Researcher: A helix-borne tryptophan marks the binding site on this target, a DinB superfamily protein from Bacteroidota. The binder is a helical miniprotein of 65 residues.

Target: MQSQIENVKRTRIFLLDLVKDLTVAELNEVPEGFNNNIIWNLGHLVWAQQGICYLRAGMEPKVDASLLTPFRSGTKPEGLIDEPAIAVIKQALLSTIDQLEQDYAASIWQQYTAWTTRYGVELKSIEDALNFLLYHEGMHAGYIMALKRIVKPALVAG

Starting binder: MTAEEKKAKAYQMLFAFFEEAGSDLSGEEIARRAAKILKYLLENKEAFTAKELKSLVNFLYAVLQ

In silico complex, binder last:
Amino acid sequence: MQSQIENVKRTRIFLLDLVKDLTVAELNEVPEGFNNNIIWNLGHLVWAQQGICYLRAGMEPKVDASLLTPFRSGTKPEGLIDEPAIAVIKQALLSTIDQLEQDYAASIWQQYTAWTTRYGVELKSIEDALNFLLYHEGMHAGYIMALKRIVKPALVAG
Amino acid sequence: MTAEEKKAKAYQMLFAFFEEAGSDLSGEEIARRAAKILKYLLENKEAFTAKELKSLVNFLYAVLQ
């Protein structure tokens, strides 16, 4: 499982590099035909990792609710995410995986009540959750790349 | 149920609520589901610290935003 956590970390590093040159306006843009934006998807990765690894396991999340709930499944952008909030999201993308790595090494998951995701994937353990998390990170990474292709050339001035 | 089990169930109930409370639910249904979780917390409040209860309630409050 160390390789799965490492791959999630590498994916998060890739995404931060991918978006590092985007303006606040570009991060917040909802392009025609899309339901959300790049910054929402970054926040959603924080939500999903905390939900799947901690909340579903019956544990308190490692980040504040205010960072998580705007980006929960089924939500959409409701207003501008400003530069201070963007910085908090970006920091959480890395700090949550550092915490996950520490907690996995400490063997804190003694139980994981089985459940089936909306994608039809059954998760019966933290190891199953980590495998699914990497899959979920990849889906959103692809979505963010598609969003960037649209917003970057169109919003040079921001 | 032990105190630990009661706390675990509360977080699991929150996760299920968030996964089920998509854009398709009416405000009345959202309120009903949130009230069910709040009732559970009140009935089992001795299993939680004040900080934990505040955190759980903050999650419920965020759904109303």

In the binder's first helix, Q12 hydrogen-bonds to the target's T113 and R56 backbone and rests on G58. In its third helix, V63 grazes the target's R72. Does Q12A+V63T weaken binding?

Modeller: Every structure and binding effect here comes from evaluating computer-built interfaces, with nothing measured. Yes, predicted binding drops sharply, and no reliable pose emerges. Alanine cannot make glutamine's side-chain hydrogen bonds, which may explain it, though V63T could contribute.

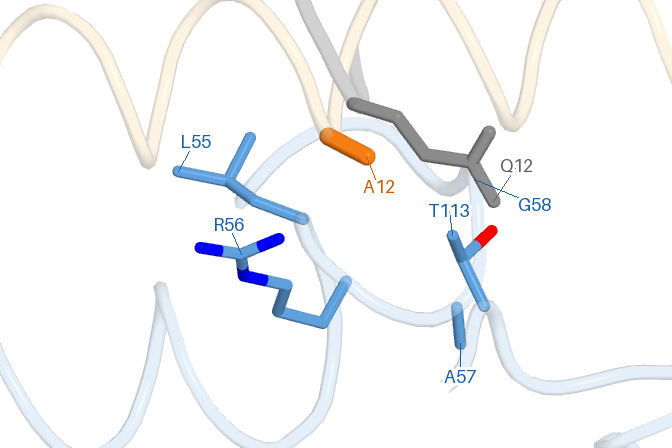
Q12A beside the target's R56, G58 and T113, with the old side chain gray, the new one orange and target residues blue. Throughout, dashed lines are the polar contacts of just the one model drawn; the discussion ignores those that don't recur across predictions.

Researcher: The binder's Y11 lies along the target's L55 and its loop from G58 to P61, while binder E19 hydrogen-bonds to target S73. Does Y11E+E19I bind more tightly than the parent sequence, our best design so far?

Modeller: No, it is predicted to bind far less tightly, with no trustworthy placement. Glutamate replaces a broad ring with a negative charge near the target's E60, and isoleucine cannot bond to S73. Either could be responsible.

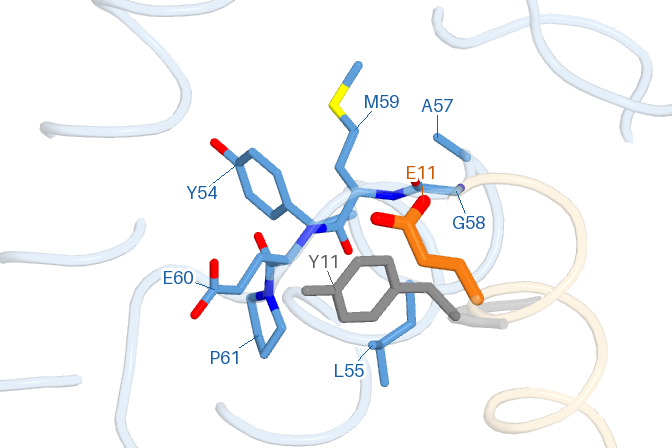
Y11E, laid onto the earlier pose, beside the target's L55 and G58 to P61.

Researcher: The binder's F15 nestles among the target's W47, G51, L55, R56 and W115. Describe how F15Y+E19D binds, given that it also alters the partner of S73.

Modeller: Much more weakly than the parent sequence, by prediction, and its position is uncertain. Both swaps look conservative, but an added hydroxyl may not fit that largely nonpolar pocket, and the shorter aspartate may fall short of S73.

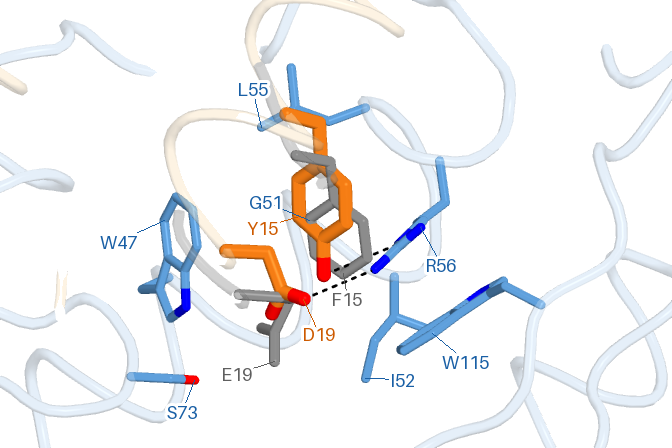
F15Y+E19D with the target's W47, L55, R56, S73 and W115.

Researcher: Y11Q+F15L changes both the ring on the target's loop and the ring in its pocket. Does that weaken binding?

Modeller: Yes, greatly, in the model, which finds no convincing complex. Leucine is still hydrophobic, but neither it nor glutamine offers a flat aromatic face, so both patches probably lose close packing.

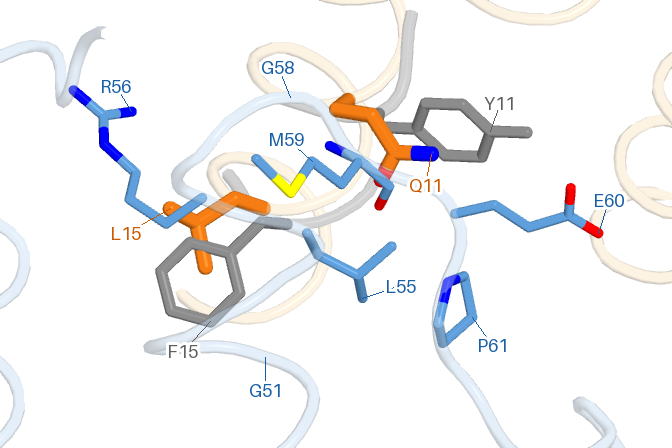
Y11Q+F15L, laid onto the earlier pose, near the target's G51, L55, R56 and G58 to P61.

Researcher: From the binder's third helix, F59 contacts the target's P61, A65, L68 and T69. Does Q12D+F59I, which also replaces the glutamine bonded to R56 and T113, bind more tightly?

Modeller: No, computed binding is far weaker, with no dependable pose. Aspartate cannot donate a hydrogen bond to a backbone carbonyl, and isoleucine may span less of that patch than phenylalanine. Their effects cannot be separated.

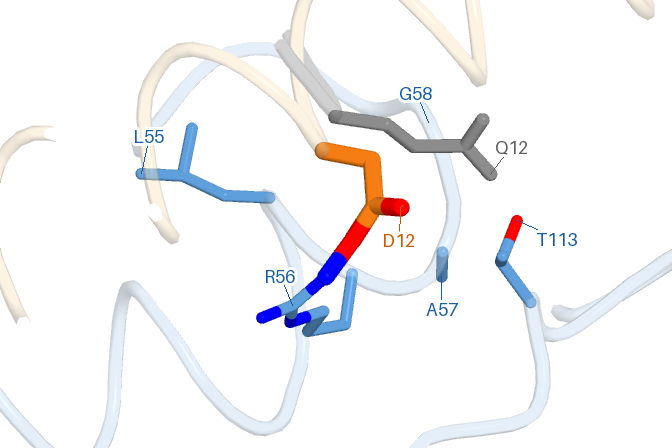
Q12D with the target's R56, G58 and T113.

Researcher: The binder's S23 sits in a loop without steady target contact, and Y11 covers the target's L55 and neighboring loop. How does Y11R+S23Q compare with the parent sequence?

Modeller: It is expected to bind far more weakly, and its placement is unresolved. Arginine might seem a match for the target's E60, but a flexible charged chain is probably a poor substitute for a ring here. S23Q remains a possible contributor.

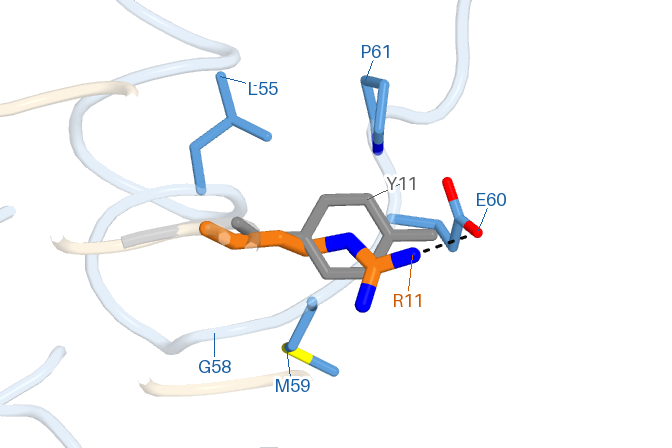
Y11R against the target's L55, M59, E60 and P61.

Researcher: F15N+N58S changes the binder's pocket ring and a third-helix asparagine that has no regular target partner. Does it weaken binding?

Modeller: Yes, the predicted loss is large, and no clear pose remains. F15N is the likelier cause, since a small polar amide would underfill the space between the target's W47, L55 and W115.

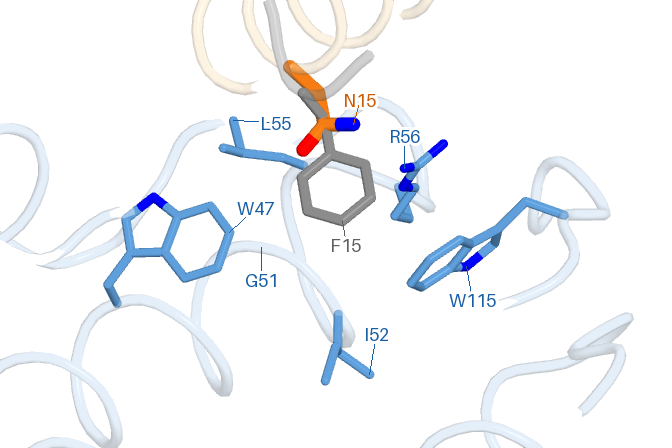
F15N among the target's W47, G51, L55, R56 and W115.

Researcher: The binder's E52 sits close to the like-charged target E60, which Y11 also touches along the loop. Does Y11W+E52D bind more tightly?

Modeller: No, it is modelled as binding less tightly, a plain loss though milder than the earlier ones. Without a reliable pose, the cause is unclear. Tryptophan keeps an aromatic face and aspartate keeps the negative charge, so neither can be singled out.

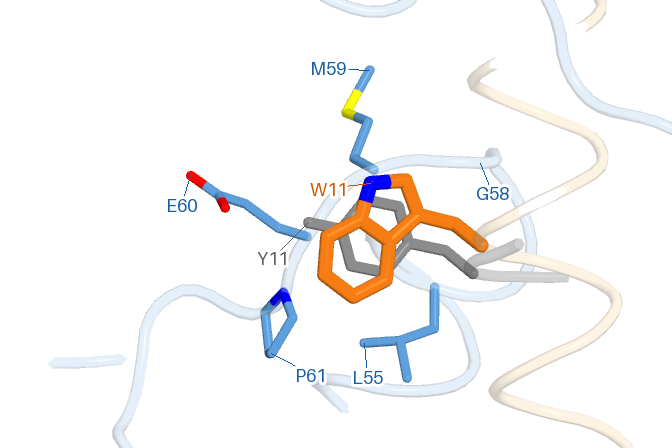
Y11W beside the target's L55 and G58 to P61.

Researcher: Describe Y11M+F15H, at the binder positions covering the target's loop and filling its pocket.

Modeller: Predicted binding is far weaker than for the parent sequence, with no credible arrangement. Methionine is nonpolar but lacks a ring, while histidine is a smaller, more polar ring. These patches may need both shape and hydrophobicity.

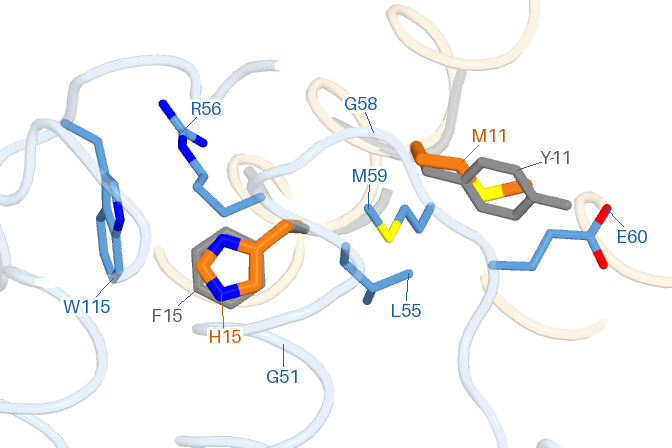
Y11M+F15H near the target's L55, R56, G58, M59 and W115.

Researcher: The binder's F18 leans on the target's W47, T69 and R72, and F59 shares T69 while covering P61, A65 and L68. Does F18A+F59W weaken binding?

Modeller: Yes, it is plainly weaker in the prediction, and the pose is doubtful. Alanine may leave a gap beside W47, or tryptophan may crowd the helix bearing L68. One larger residue does not necessarily make up for a smaller one.

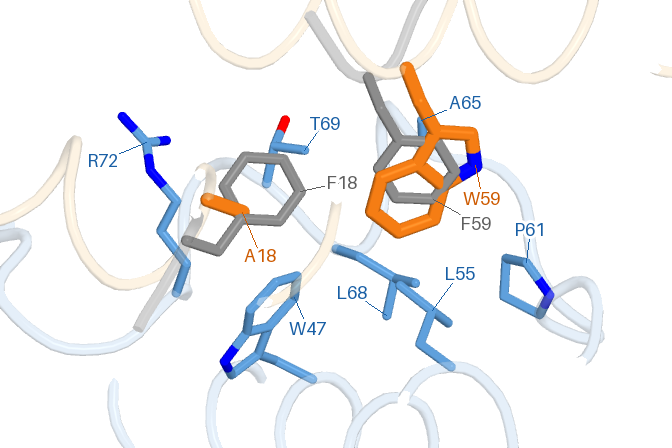
F18A+F59W with the target's W47, P61, A65, L68, T69 and R72.

Researcher: The binder's A8 rests on the target's G58. Does A8Y+F15V, which also replaces the pocket ring, bind more tightly?

Modeller: No, far less tightly by prediction, with no settled pose. Valine is probably too short for the pocket, and its branching suits helices poorly. Tyrosine may also be too bulky where alanine approaches the target's backbone.

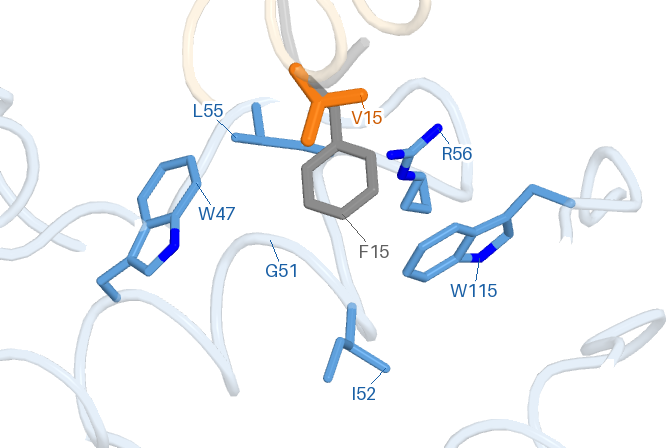
F15V among the target's W47, G51, L55, R56 and W115.

Researcher: F18L+S23N changes the binder ring that meets W47, T69 and R72, along with the loop serine that has no steady partner. How does it compare?

Modeller: It is predicted to bind much more tightly and becomes the parent sequence. L18 keeps the target's W47 and R72 but no longer packs against T69. Binder V63 now settles against R72, and N23 brushes target G74. Leucine may let the helices seat better, although the gain belongs to the pair.

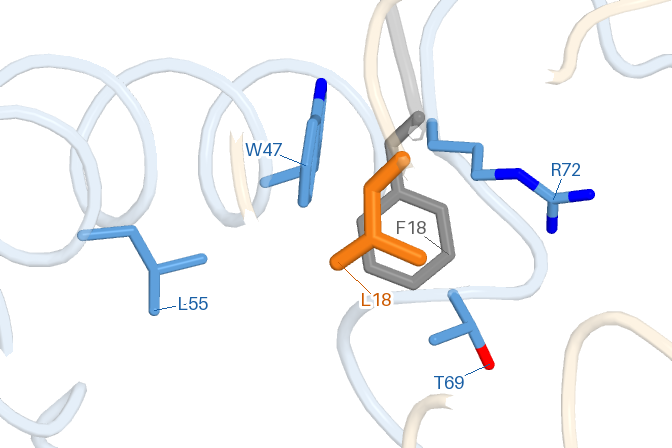
F18L with the target's W47, L55, T69 and R72.

Researcher: Now the binder's L18 contacts W47 and R72, and its N58 just reaches the target's A65. Does L18F+N58M weaken binding?

Modeller: Yes, modelled binding falls steeply and the pose becomes unreliable. Phenylalanine returns while N23 stays, which supports a preference for leucine at 18. The accompanying methionine keeps that from being a clean test.

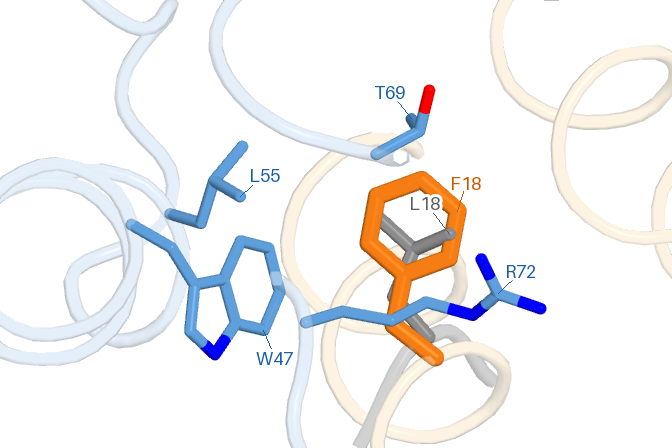
L18F with the target's W47, L55, T69 and R72.

Researcher: The binder's K7 skims target G58, and F15 still fills the pocket. Does K7N+F15Q bind more tightly?

Modeller: No, it is expected to bind far less tightly. N7 still skims G58. Q15 retains the target's W47, L55 and R56 but loses G51 and W115, and the bond from binder E19 to S73 disappears. Incomplete filling of the pocket may thus disturb a neighboring contact too.

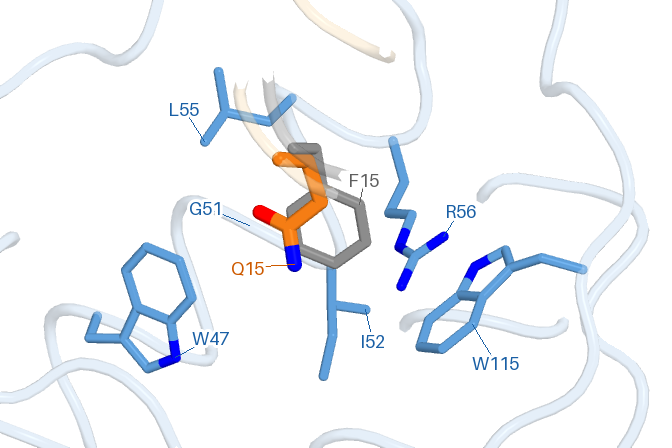
F15Q among the target's W47, G51, L55, R56 and W115.

Researcher: The binder's L14 lightly touches target L55, and its A62 sits against T69. Describe L14M+A62I relative to the parent sequence.

Modeller: It binds more tightly in the prediction, a plain gain, and both swaps are carried forward. I62 covers the target's A65 and S66 as well as T69, while binder F59 gives up T69. M14 has no steady target contact, so isoleucine's wider reach is the likelier explanation, though it is not tested alone.

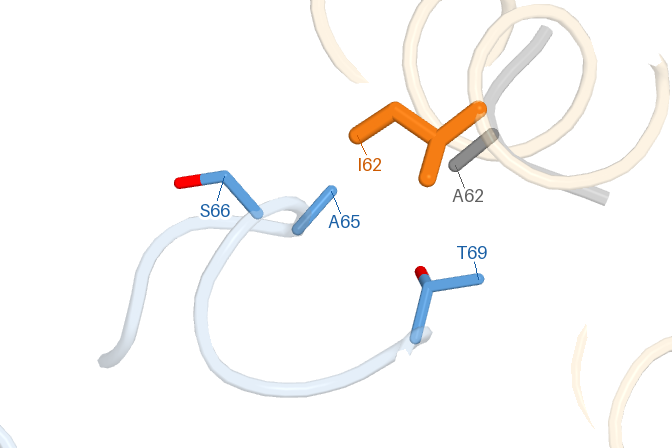
A62I against the target's A65, S66 and T69.

Researcher: The binder's A10 makes no regular target contact, and N58 grazes the target's D64 and A65. Does A10G+N58T weaken binding?

Modeller: No, predicted binding looks about unchanged, and the parent sequence stays. G10 also has no steady partner, while T58 packs against A65. That contact may be too peripheral to matter, or glycine's cost to the helix may offset it.

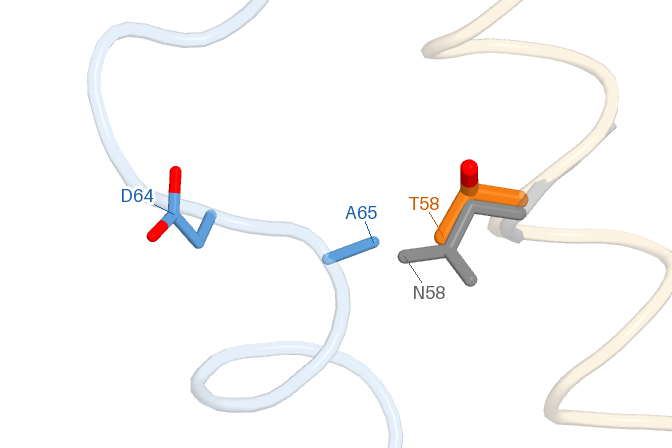
N58T beside the target's D64 and A65.

Researcher: Binder Q12 now only brushes the target's L55 to G58 and T113. L18 contacts W47 and R72, with a backbone hydrogen bond to R72. Does Q12L+L18D bind more tightly?

Modeller: No, computed binding is far weaker, and no firm pose is found. Aspartate could in principle pair with R72, but it removes nonpolar packing and puts a charge against W47. Leucine at 12 may also suit its polar surroundings poorly.

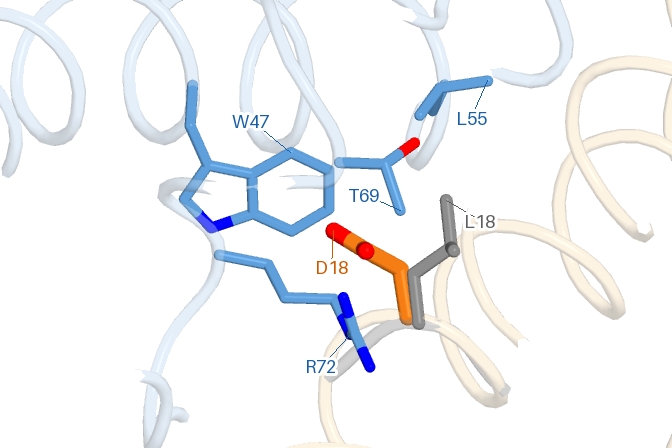
L18D, laid onto the earlier pose, with the target's W47, T69 and R72.

Researcher: Binder Y11 currently covers the target's L55, G58, M59 and E60, and Q12 keeps its light contacts around R56. How does Y11W+Q12R compare?

Modeller: It is predicted to bind plainly more tightly, and both swaps are kept. W11 extends to the target's P61, R12 packs against R56, and binder F59 regains T69. The larger ring may cover the loop better, and arginines can pack together despite their like charges. But Y11W lost ground alongside E52D in the starting design, so any benefit seems to depend on the surrounding sequence.

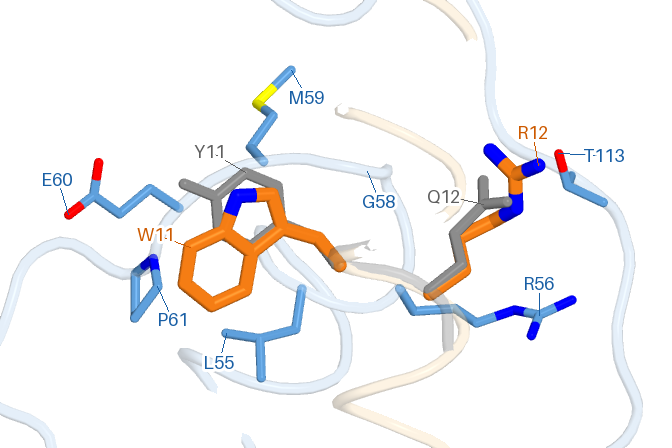
Y11W+Q12R with the target's L55, R56, G58 to P61 and T113.

Researcher: Which design is best overall, and what does this target want?

Modeller: That last mutant, which carries Y11W+Q12R+L14M+F18L+S23N+A62I. It has a confidently modelled interface and far stronger predicted binding than the start.

Final binder: MTAEEKKAKAWRMMFAFLEEAGNDLSGEEIARRAAKILKYLLENKEAFTAKELKSLVNFLYIVLQ

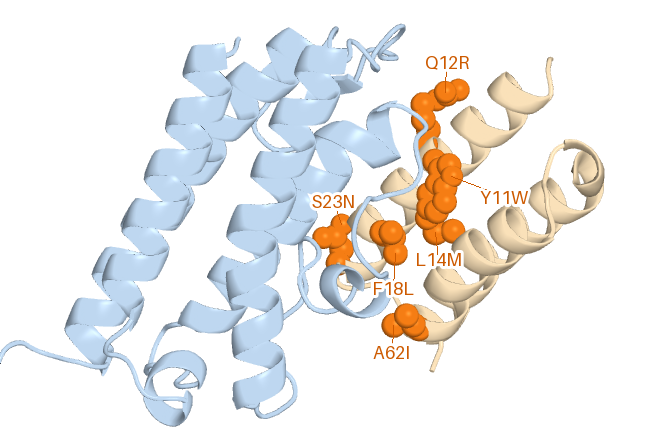
The final complex, with the target pale blue, the binder pale orange and side chains that differ from the start as orange spheres.

Modeller: The predictions favor a row of well-fitted side chains on the binder's first helix. Position 15 wants phenylalanine among the target's W47, G51, L55, R56 and W115. Position 11 wants a large aromatic over L55 and the G58 to P61 loop, with tryptophan in the best design. Position 18 favors leucine against W47 and R72. Around these, the best design keeps a small A8 at target G58, a long polar R12 at R56, and E19 bonded to S73.

On the binder's third helix, the predictions favor F59, I62 and V63 covering the target's surface from P61 to R72, while binder S55 hydrogen-bonds to target E60. They argue against replacing F15, even with tyrosine or leucine, against nonaromatic residues at 11, and against alanine or aspartate at 12 or 18. Since every swap comes paired with another, these preferences are inferences rather than isolated effects.